# Designing a minibinder against shikimate kinase

The target was shikimate kinase from Eubacteriales, an enzyme that phosphorylates shikimate on the way to the aromatic amino acids.

Target sequence, possibly a single domain: MKKNLALIGMSGTLKSTVGRRLAKKLQLLFIDTDDMIEFETGRSIPEIFELAGEDYFRSLERKLVASLSDYDGAVISTGGGVGADDENMRALSEHCTVVWLDATPRTIFYRLKNTKRTRPKLEPFSLKKVEELCLLRKADYARHADVKIDTDFCNASRVAQKITDFLDCGVKLQNK

Starting binder, 75 residues: NRELQRELERLEREFRRLPRNAENYDRARDIERKAYRFVNKYVGKFTKEQKQRIFELQNSLYDFIDRYREEAERR

Co-folded model of the target and the binder:
Amino acid sequence: MKKNLALIGMSGTLKSTVGRRLAKKLQLLFIDTDDMIEFETGRSIPEIFELAGEDYFRSLERKLVASLSDYDGAVISTGGGVGADDENMRALSEHCTVVWLDATPRTIFYRLKNTKRTRPKLEPFSLKKVEELCLLRKADYARHADVKIDTDFCNASRVAQKITDFLDCGVKLQNK
Amino acid sequence: NRELQRELERLEREFRRLPRNAENYDRARDIERKAYRFVNKYVGKFTKEQKQRIFELQNSLYDFIDRYREEAERR
């Protein structure tokens, strides 16, 4: 089993909430790549996009992701663009089991509709925009994931349990 | 490592003194960031006891953050 876990997938698939609960259950450290970028820059992700552009944000993201190989025993919640980037995923796959948290575009839309956060890649916000970004990224997530966990109709605790069940199945296949 | 031990104790003290309410949510996030940097600074250098204490600190921070996130974000 690899020393770290990475959660990839779209915004609105509960990555950070699940990641924190999973880290608690497994007694691992927790890291959120979007939070870390915001902490280091002192700016929100929408501000970074507005002031310096997406390419600059992606450069910060790649630098952070490259540094994560130093961790031993961490759950890493990644921004939605990380799993869509081959360079980032090559770096993470060396030391992480990769879990894709998925949901239908409709579920993602309703989860995000109720938040006040702006998501630059989903502006203007609509179900159609969510569908388009999901479609664009699906193949990348599927290519890099060791397992896909559906989050539709699930709370964060249940999703975390599904992940631990997957990990236990790889170690303990003793279900009678 | 005496410096590592002092930094760990400082983080634990900072969180222990933090009032448990939504008004201190941002301060809890600041402590979370400090804990992340501390873990990264000393990765691979923790004793078994220190790892357990770090785990307990991080868990307590996550529980605080989860508990008050929605209330803090409504403001």

The site centered on a target strand carrying L29, F30 and I31. Around it lay the basic R20 and K24, a helix bearing D35, M36, F39 and E40, and a stretch running from L64 to a loop containing Y71 and D72. The binder faced this surface with its second and third helices and the loop between them.

No binder was made or assayed; all structures and outcomes were computed. Each mutant was built on the running best, initially the starting design, and compared with it.

## Mutant 1: I54->D, Q58->R and D63->N

On binder helix 3, I54 rested against target L29, Q58 hydrogen-bonded to the backbone of target F30, and D63 formed a salt bridge with target K24. With all three replaced, the binder was predicted to underperform the running best. It could no longer be placed reliably on the target. Putting a charge beside leucine may have been costly, but no substitution could be blamed individually.

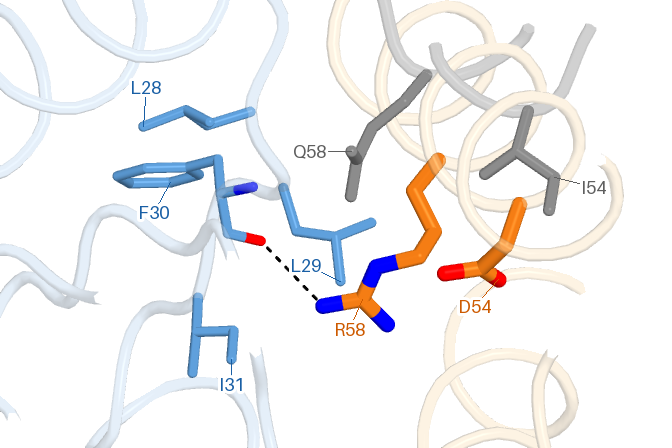
Q58->R and I54->D near target L29, F30 and I31, with old side chains in gray, new ones in orange and target residues in blue. In every panel, a dashed line is a polar contact in that particular model; the text counts only contacts that most of the models share.

## Mutant 2: R29->F

R29, on binder helix 2, only grazed target F39. The R29->F variant's predicted engagement with the target faded. No dependable binding arrangement emerged, and so faint an original contact did not explain the loss.

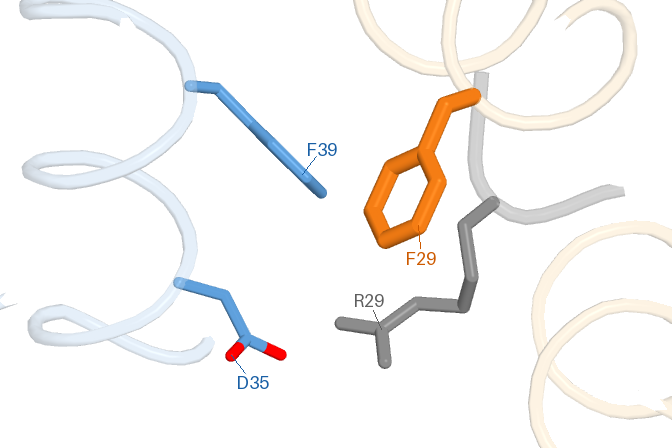
R29->F near target D35 and F39.

## Mutant 3: R74->A

R74, at the end of binder helix 3, had no lasting contact with the target. Predicted binding under R74->A was preserved. Binder R37 gained contact with target F39, but the alanine found no partner, suggesting a position outside the interface. The substitution was not kept, since a tie left the running best unchanged.

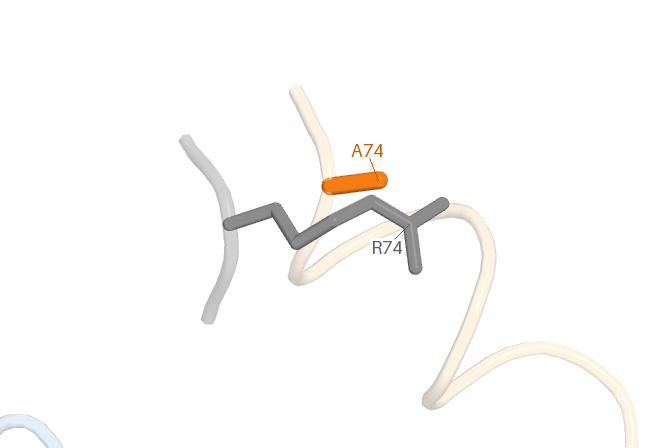
R74->A, with no target residue near enough to draw.

## Mutant 4: R33->I

R33, on binder helix 2, lay against target F39. With R33->I in place, the binder was predicted to match the running best. Isoleucine touched target D35 and F39. Among other shifts, binder E32 gained a salt bridge to target R20, while binder F55 left target K24. Either side chain could apparently offer the ring enough hydrocarbon surface.

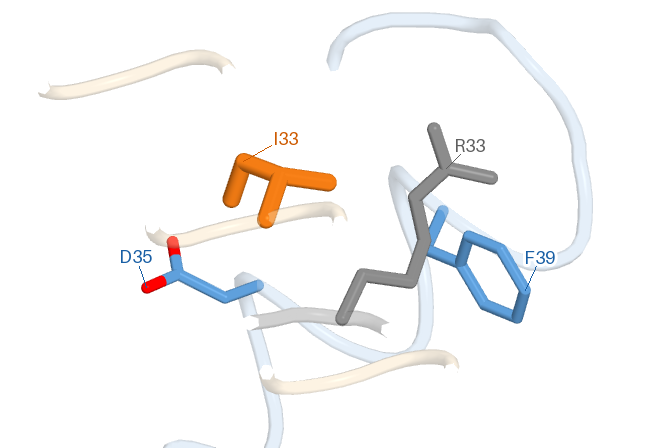
R33->I beside target D35 and F39.

## Mutant 5: A28->V, V43->I and Q58->N

In the binder, A28 on helix 2 had no steady partner, V43 in the loop touched target D70 and Y71, and Q58 bonded to the backbone of target F30. This variant's modelled engagement remained steady. V28 stayed out of contact, I43 kept the same partners, and the shorter N58 merely brushed target L29. The backbone hydrogen bond thus seemed dispensable in this combination.

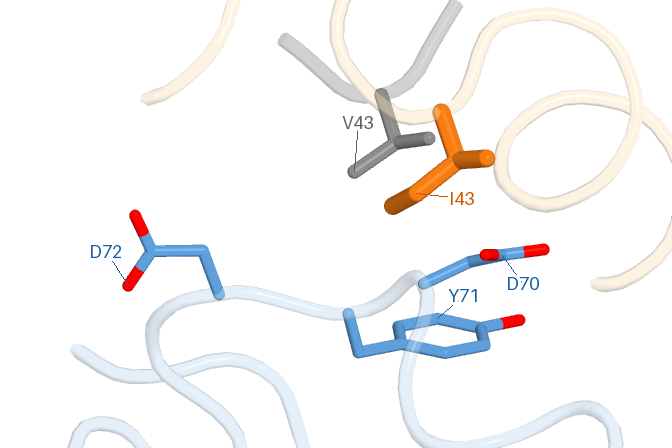
V43->I beside target D70, Y71 and D72.

## Mutant 6: N40->Y

N40, on binder helix 2, made glancing contact with target Y71. Computed binding under N40->Y was preserved. Tyrosine settled against target M36 and Y71, and binder R37 met target F39, yet the added contact brought no clear advantage.

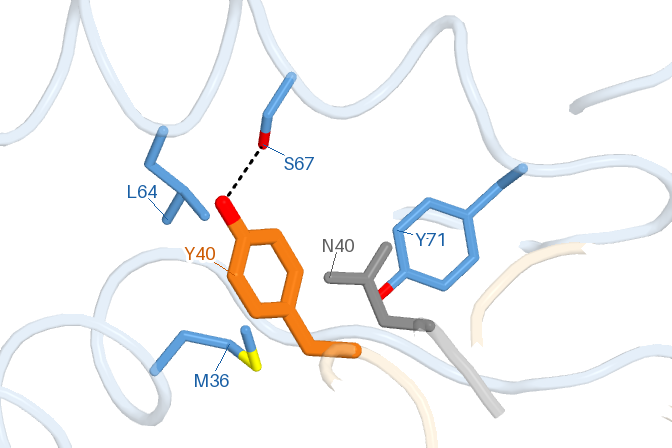
N40->Y among target M36, L64, S67 and Y71.

## Mutant 7: E73->D

E73, late in binder helix 3, just reached target K116. With E73->D in place, the binder was expected to match the running best. The shorter acid had no consistent partner, implying that this peripheral contact had mattered little.

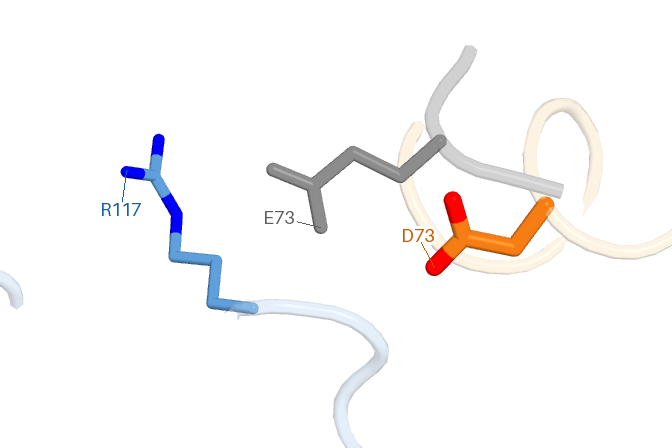
E73->D near target R117.

## Mutant 8: D66->E

D66, on binder helix 3, formed a salt bridge with target R20. The D66->E variant's predicted engagement held steady. Glutamate lay against target T17 instead, while target R20 paired with binder E32 and sat near binder R29. One salt bridge may have compensated for the other.

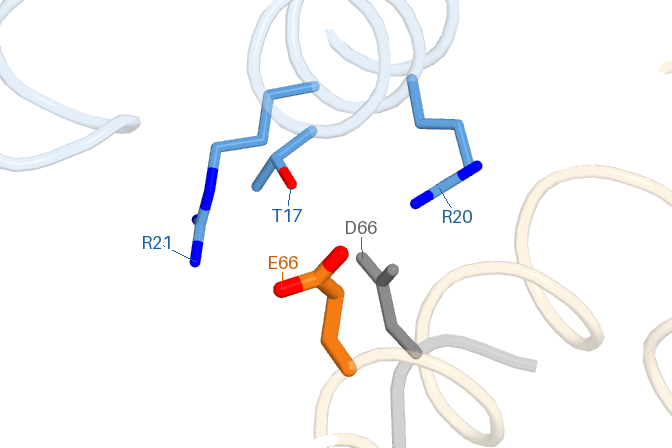
D66->E near target T17, R20 and R21.

## Mutant 9: D66->I

The same binder aspartate, paired with target R20, was next exchanged for a nonpolar residue. Predicted binding under D66->I was preserved. Isoleucine made no persistent contact, and binder Y62 lost touch with target F30. Together, the substitutions at position 66 suggested that its salt bridge contributed little.

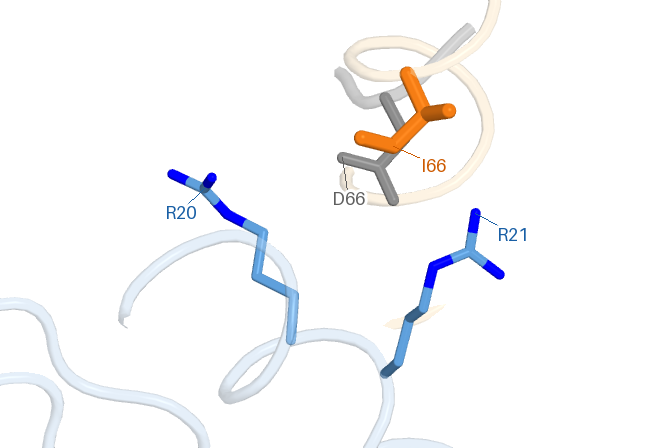
D66->I near target R20 and R21.

## Mutant 10: R33->N, F55->E and D66->Q

Binder R33 touched target F39, binder F55 on helix 3 lay against target K24 and Q27, and binder D66 paired with target R20. With these three substitutions, the binder was predicted to underperform the running best. Its position on the target became uncertain. Positions 33 and 66 had tolerated other changes, making loss of the F55 ring a plausible but unproven cause.

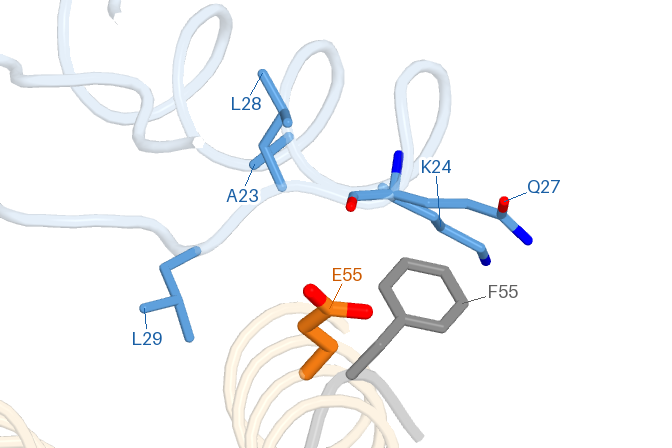
F55->E near target K24, Q27, L28 and L29.

## Mutant 11: Y62->K

Y62, on binder helix 3, rested against target R20 and F30. The Y62->K variant's computed engagement faded. The complex could not be modelled with confidence, probably because lysine both removed an aromatic surface and brought positive charge toward the arginine.

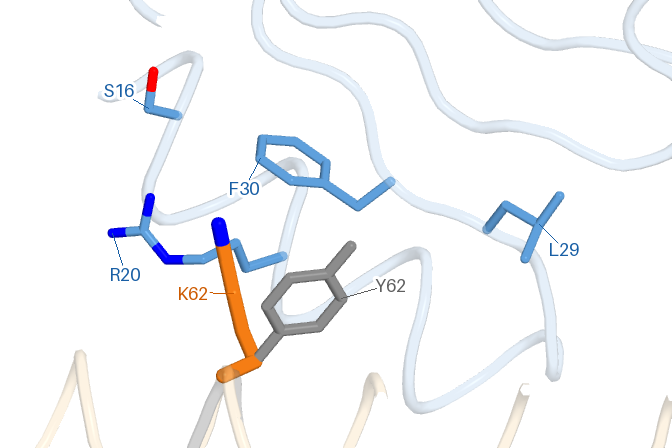
Y62->K, overlaid on the earlier design's pose, near target S16, R20, L29 and F30.

## Mutant 12: Y62->F

This substitution removed only the hydroxyl from the binder ring that touched target R20 and F30. Predicted binding under Y62->F was greatly improved, and the mutant became the running best.

Phenylalanine kept both partners, but the binder shifted. Its E32 formed a salt bridge with target R20, its R29 came near that same arginine, its R37 met target F39, and its F55 left target K24. Those changes had also accompanied the neutral R33->I, so they were unlikely to explain the gain alone. Given the lysine result, the position seemed to favor a ring without a polar tip, perhaps because a hydroxyl is costly to shield from water.

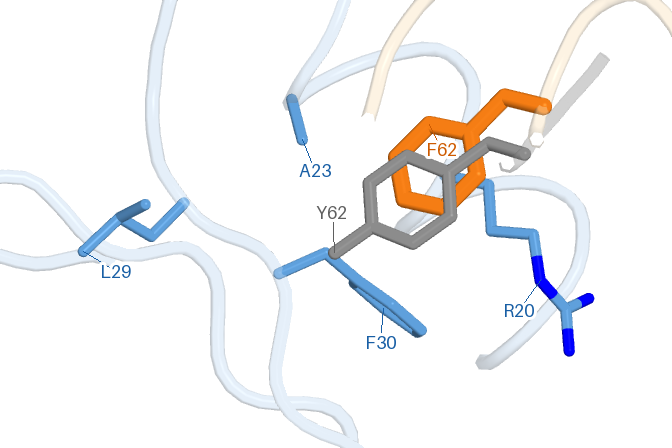
Y62->F among target R20, A23, L29 and F30.

## Mutant 13: V43->T, Q52->R and F55->Y

Binder V43 touched target D70 and Y71. On binder helix 3, Q52 skimmed target Q27, and F55 now covered target Q27, L28 and L29. With all three replaced, the binder was predicted to underperform the running best.

Binder T43 and Y55 hydrogen-bonded to the backbones of target D70 and K24, respectively, and binder R52 lay against target Q27. The binder moved, however, and its E32 lost the bridge to target R20. The new hydrogen bonds may not have repaid that rearrangement.

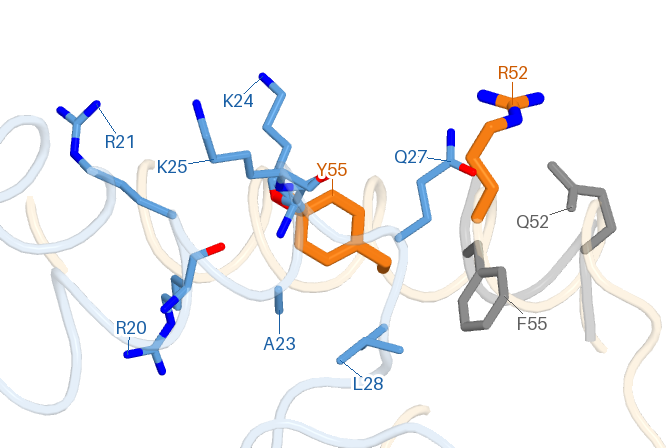
F55->Y and Q52->R near target A23, K24, Q27 and L28.

## Mutant 14: Y36->G, V43->I and N59->Q

Y36, on binder helix 2, contacted target F30, D35 and M36. Binder V43 touched target D70 and Y71, and N59, on binder helix 3, touched target K24. This variant's predicted engagement intensified, and all three substitutions joined Y62->F in the running best.

I43 and Q59 kept their predecessors' partners, while G36 only brushed target I31 and M36. Binder R37 gained a salt bridge to target E40 and binder V39 reached target I31, although some contacts lapsed, including that of binder F55 with target L29. Removing the bulky ring may have let helix 2 settle differently, but the glycine was never examined alone.

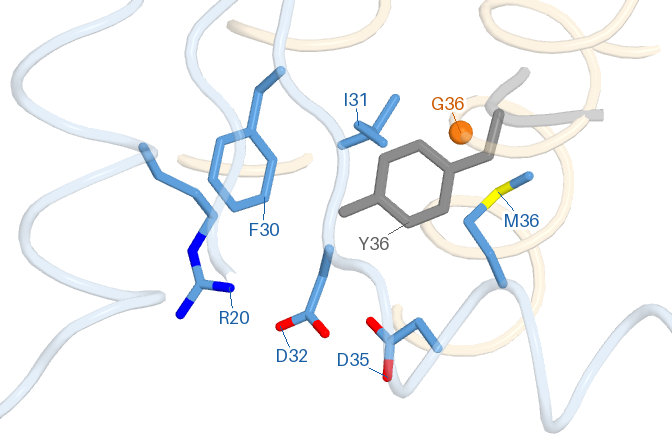
Y36->G near target F30, I31, D35 and M36.

## Mutant 15: K34->V, V39->H and Q58->Y

On binder helix 2, K34 touched target F39, and V39 nestled against target L29 and I31. Binder Q58 lay against target F30 and bonded to its backbone. Predicted binding under these substitutions was severely impaired. No reliable placement remained. Histidine and tyrosine may have crowded the target strand, though the individual effects could not be separated.

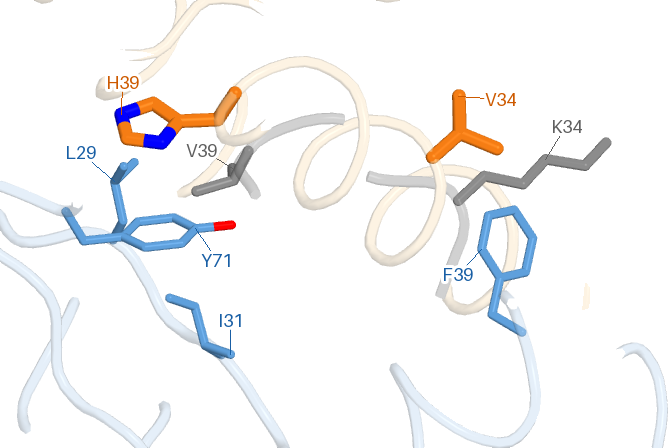
V39->H and K34->V near target L29, I31, F39 and Y71.

## Mutant 16: E32->Q

E32, on binder helix 2, bridged to target R20 while lying near the like-charged target D35. With E32->Q in place, the binder was predicted to fall far short of the running best. It lacked a well-defined binding position. Because glutamine keeps roughly the shape of glutamate but drops its charge, attraction to the arginine had probably outweighed repulsion from the aspartate.

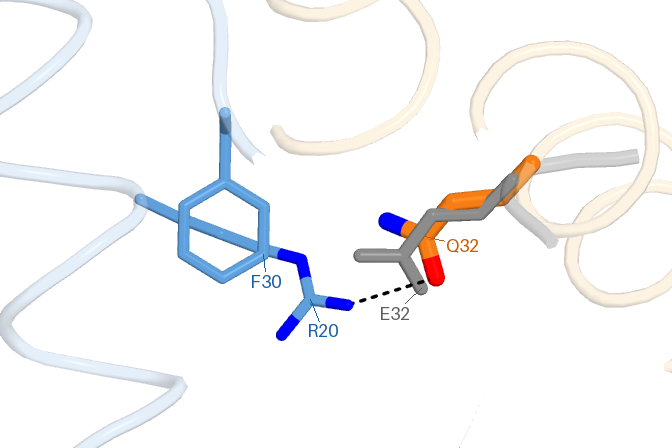
E32->Q near target R20 and F30.

## Mutant 17: D63->E

Binder D63 by now made only marginal contact with target K24. The D63->E variant's modelled engagement remained steady. The longer acid touched the lysine just as lightly, so extra reach apparently offered nothing.

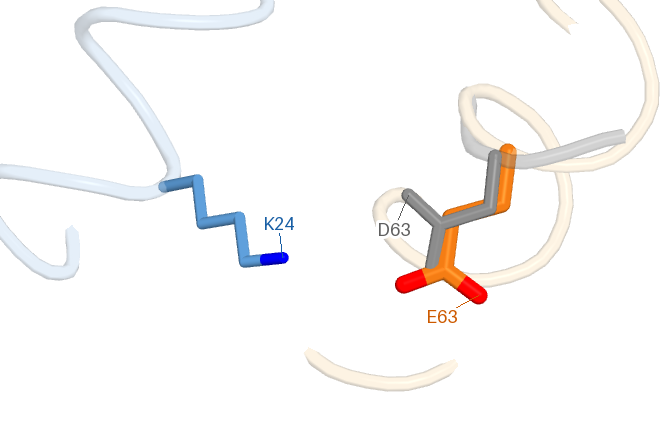
D63->E beside target K24.

## Mutant 18: N40->L

Binder N40 now touched target M36 and Y71, hydrogen-bonding to the latter. Predicted binding under N40->L was improved, and the substitution was kept. Leucine met target L64 and L68, binder R33 regained target F39, and the backbone of binder G44 bonded to target D72. An aliphatic side chain probably suited this leucine patch, whereas tyrosine, tried in an earlier background, had engaged other residues without benefit.

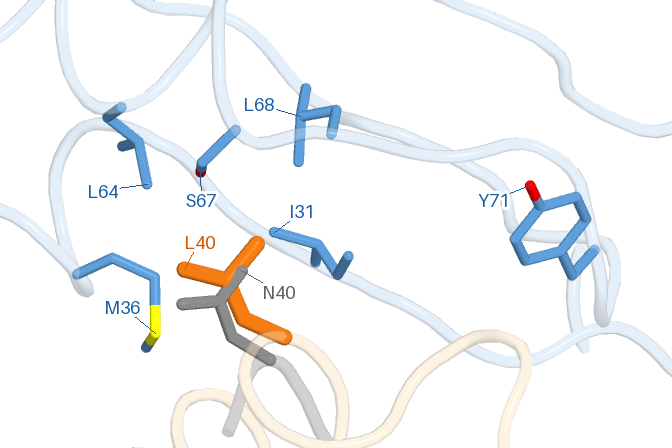
N40->L among target M36, L64, L68 and Y71.

## The final design and the target's preferences

Mutant 18 was the best overall. It carried Y36->G, N40->L, V43->I, N59->Q and Y62->F, had a confidently modelled interface, and was predicted to bind far better than the starting design.

Final sequence: NRELQRELERLEREFRRLPRNAENYDRARDIERKAGRFVLKYIGKFTKEQKQRIFELQQSLFDFIDRYREEAERR

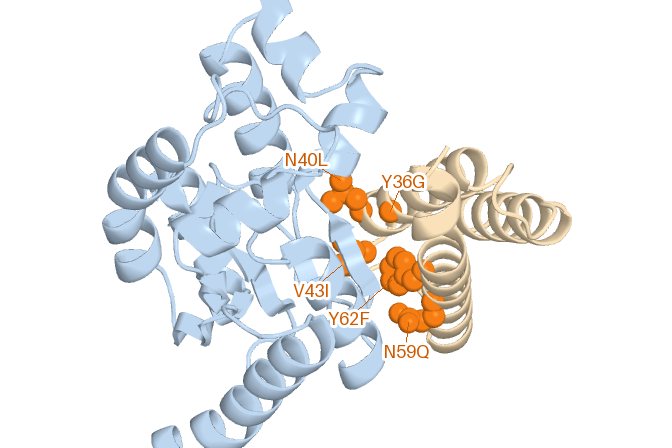
The final complex, with the target in pale blue, the binder in pale orange and side chains differing from the start as orange spheres.

The predictions favored three binder features most clearly: phenylalanine at 62 against target R20 and F30, a negative charge at 32 paired with target R20, and leucine at 40 against target L64 and L68. They also favored glycine at 36, isoleucine at 43 and glutamine at 59, but only as a set.

Other features rested on modelled contacts and combined substitutions. Nonpolar binder residues V39, I54 and F55 covered the target from Q27 to I31, binder Q58 bonded to the strand's backbone, and binder R37 paired with target E40. Binder positions 33, 63, 66, 73 and 74 tolerated the single substitutions tried.

The predictions disfavored lysine at binder position 62, loss of the charge at 32 and phenylalanine at 29, along with combinations that put charged or more polar side chains at 39, 54 or 55.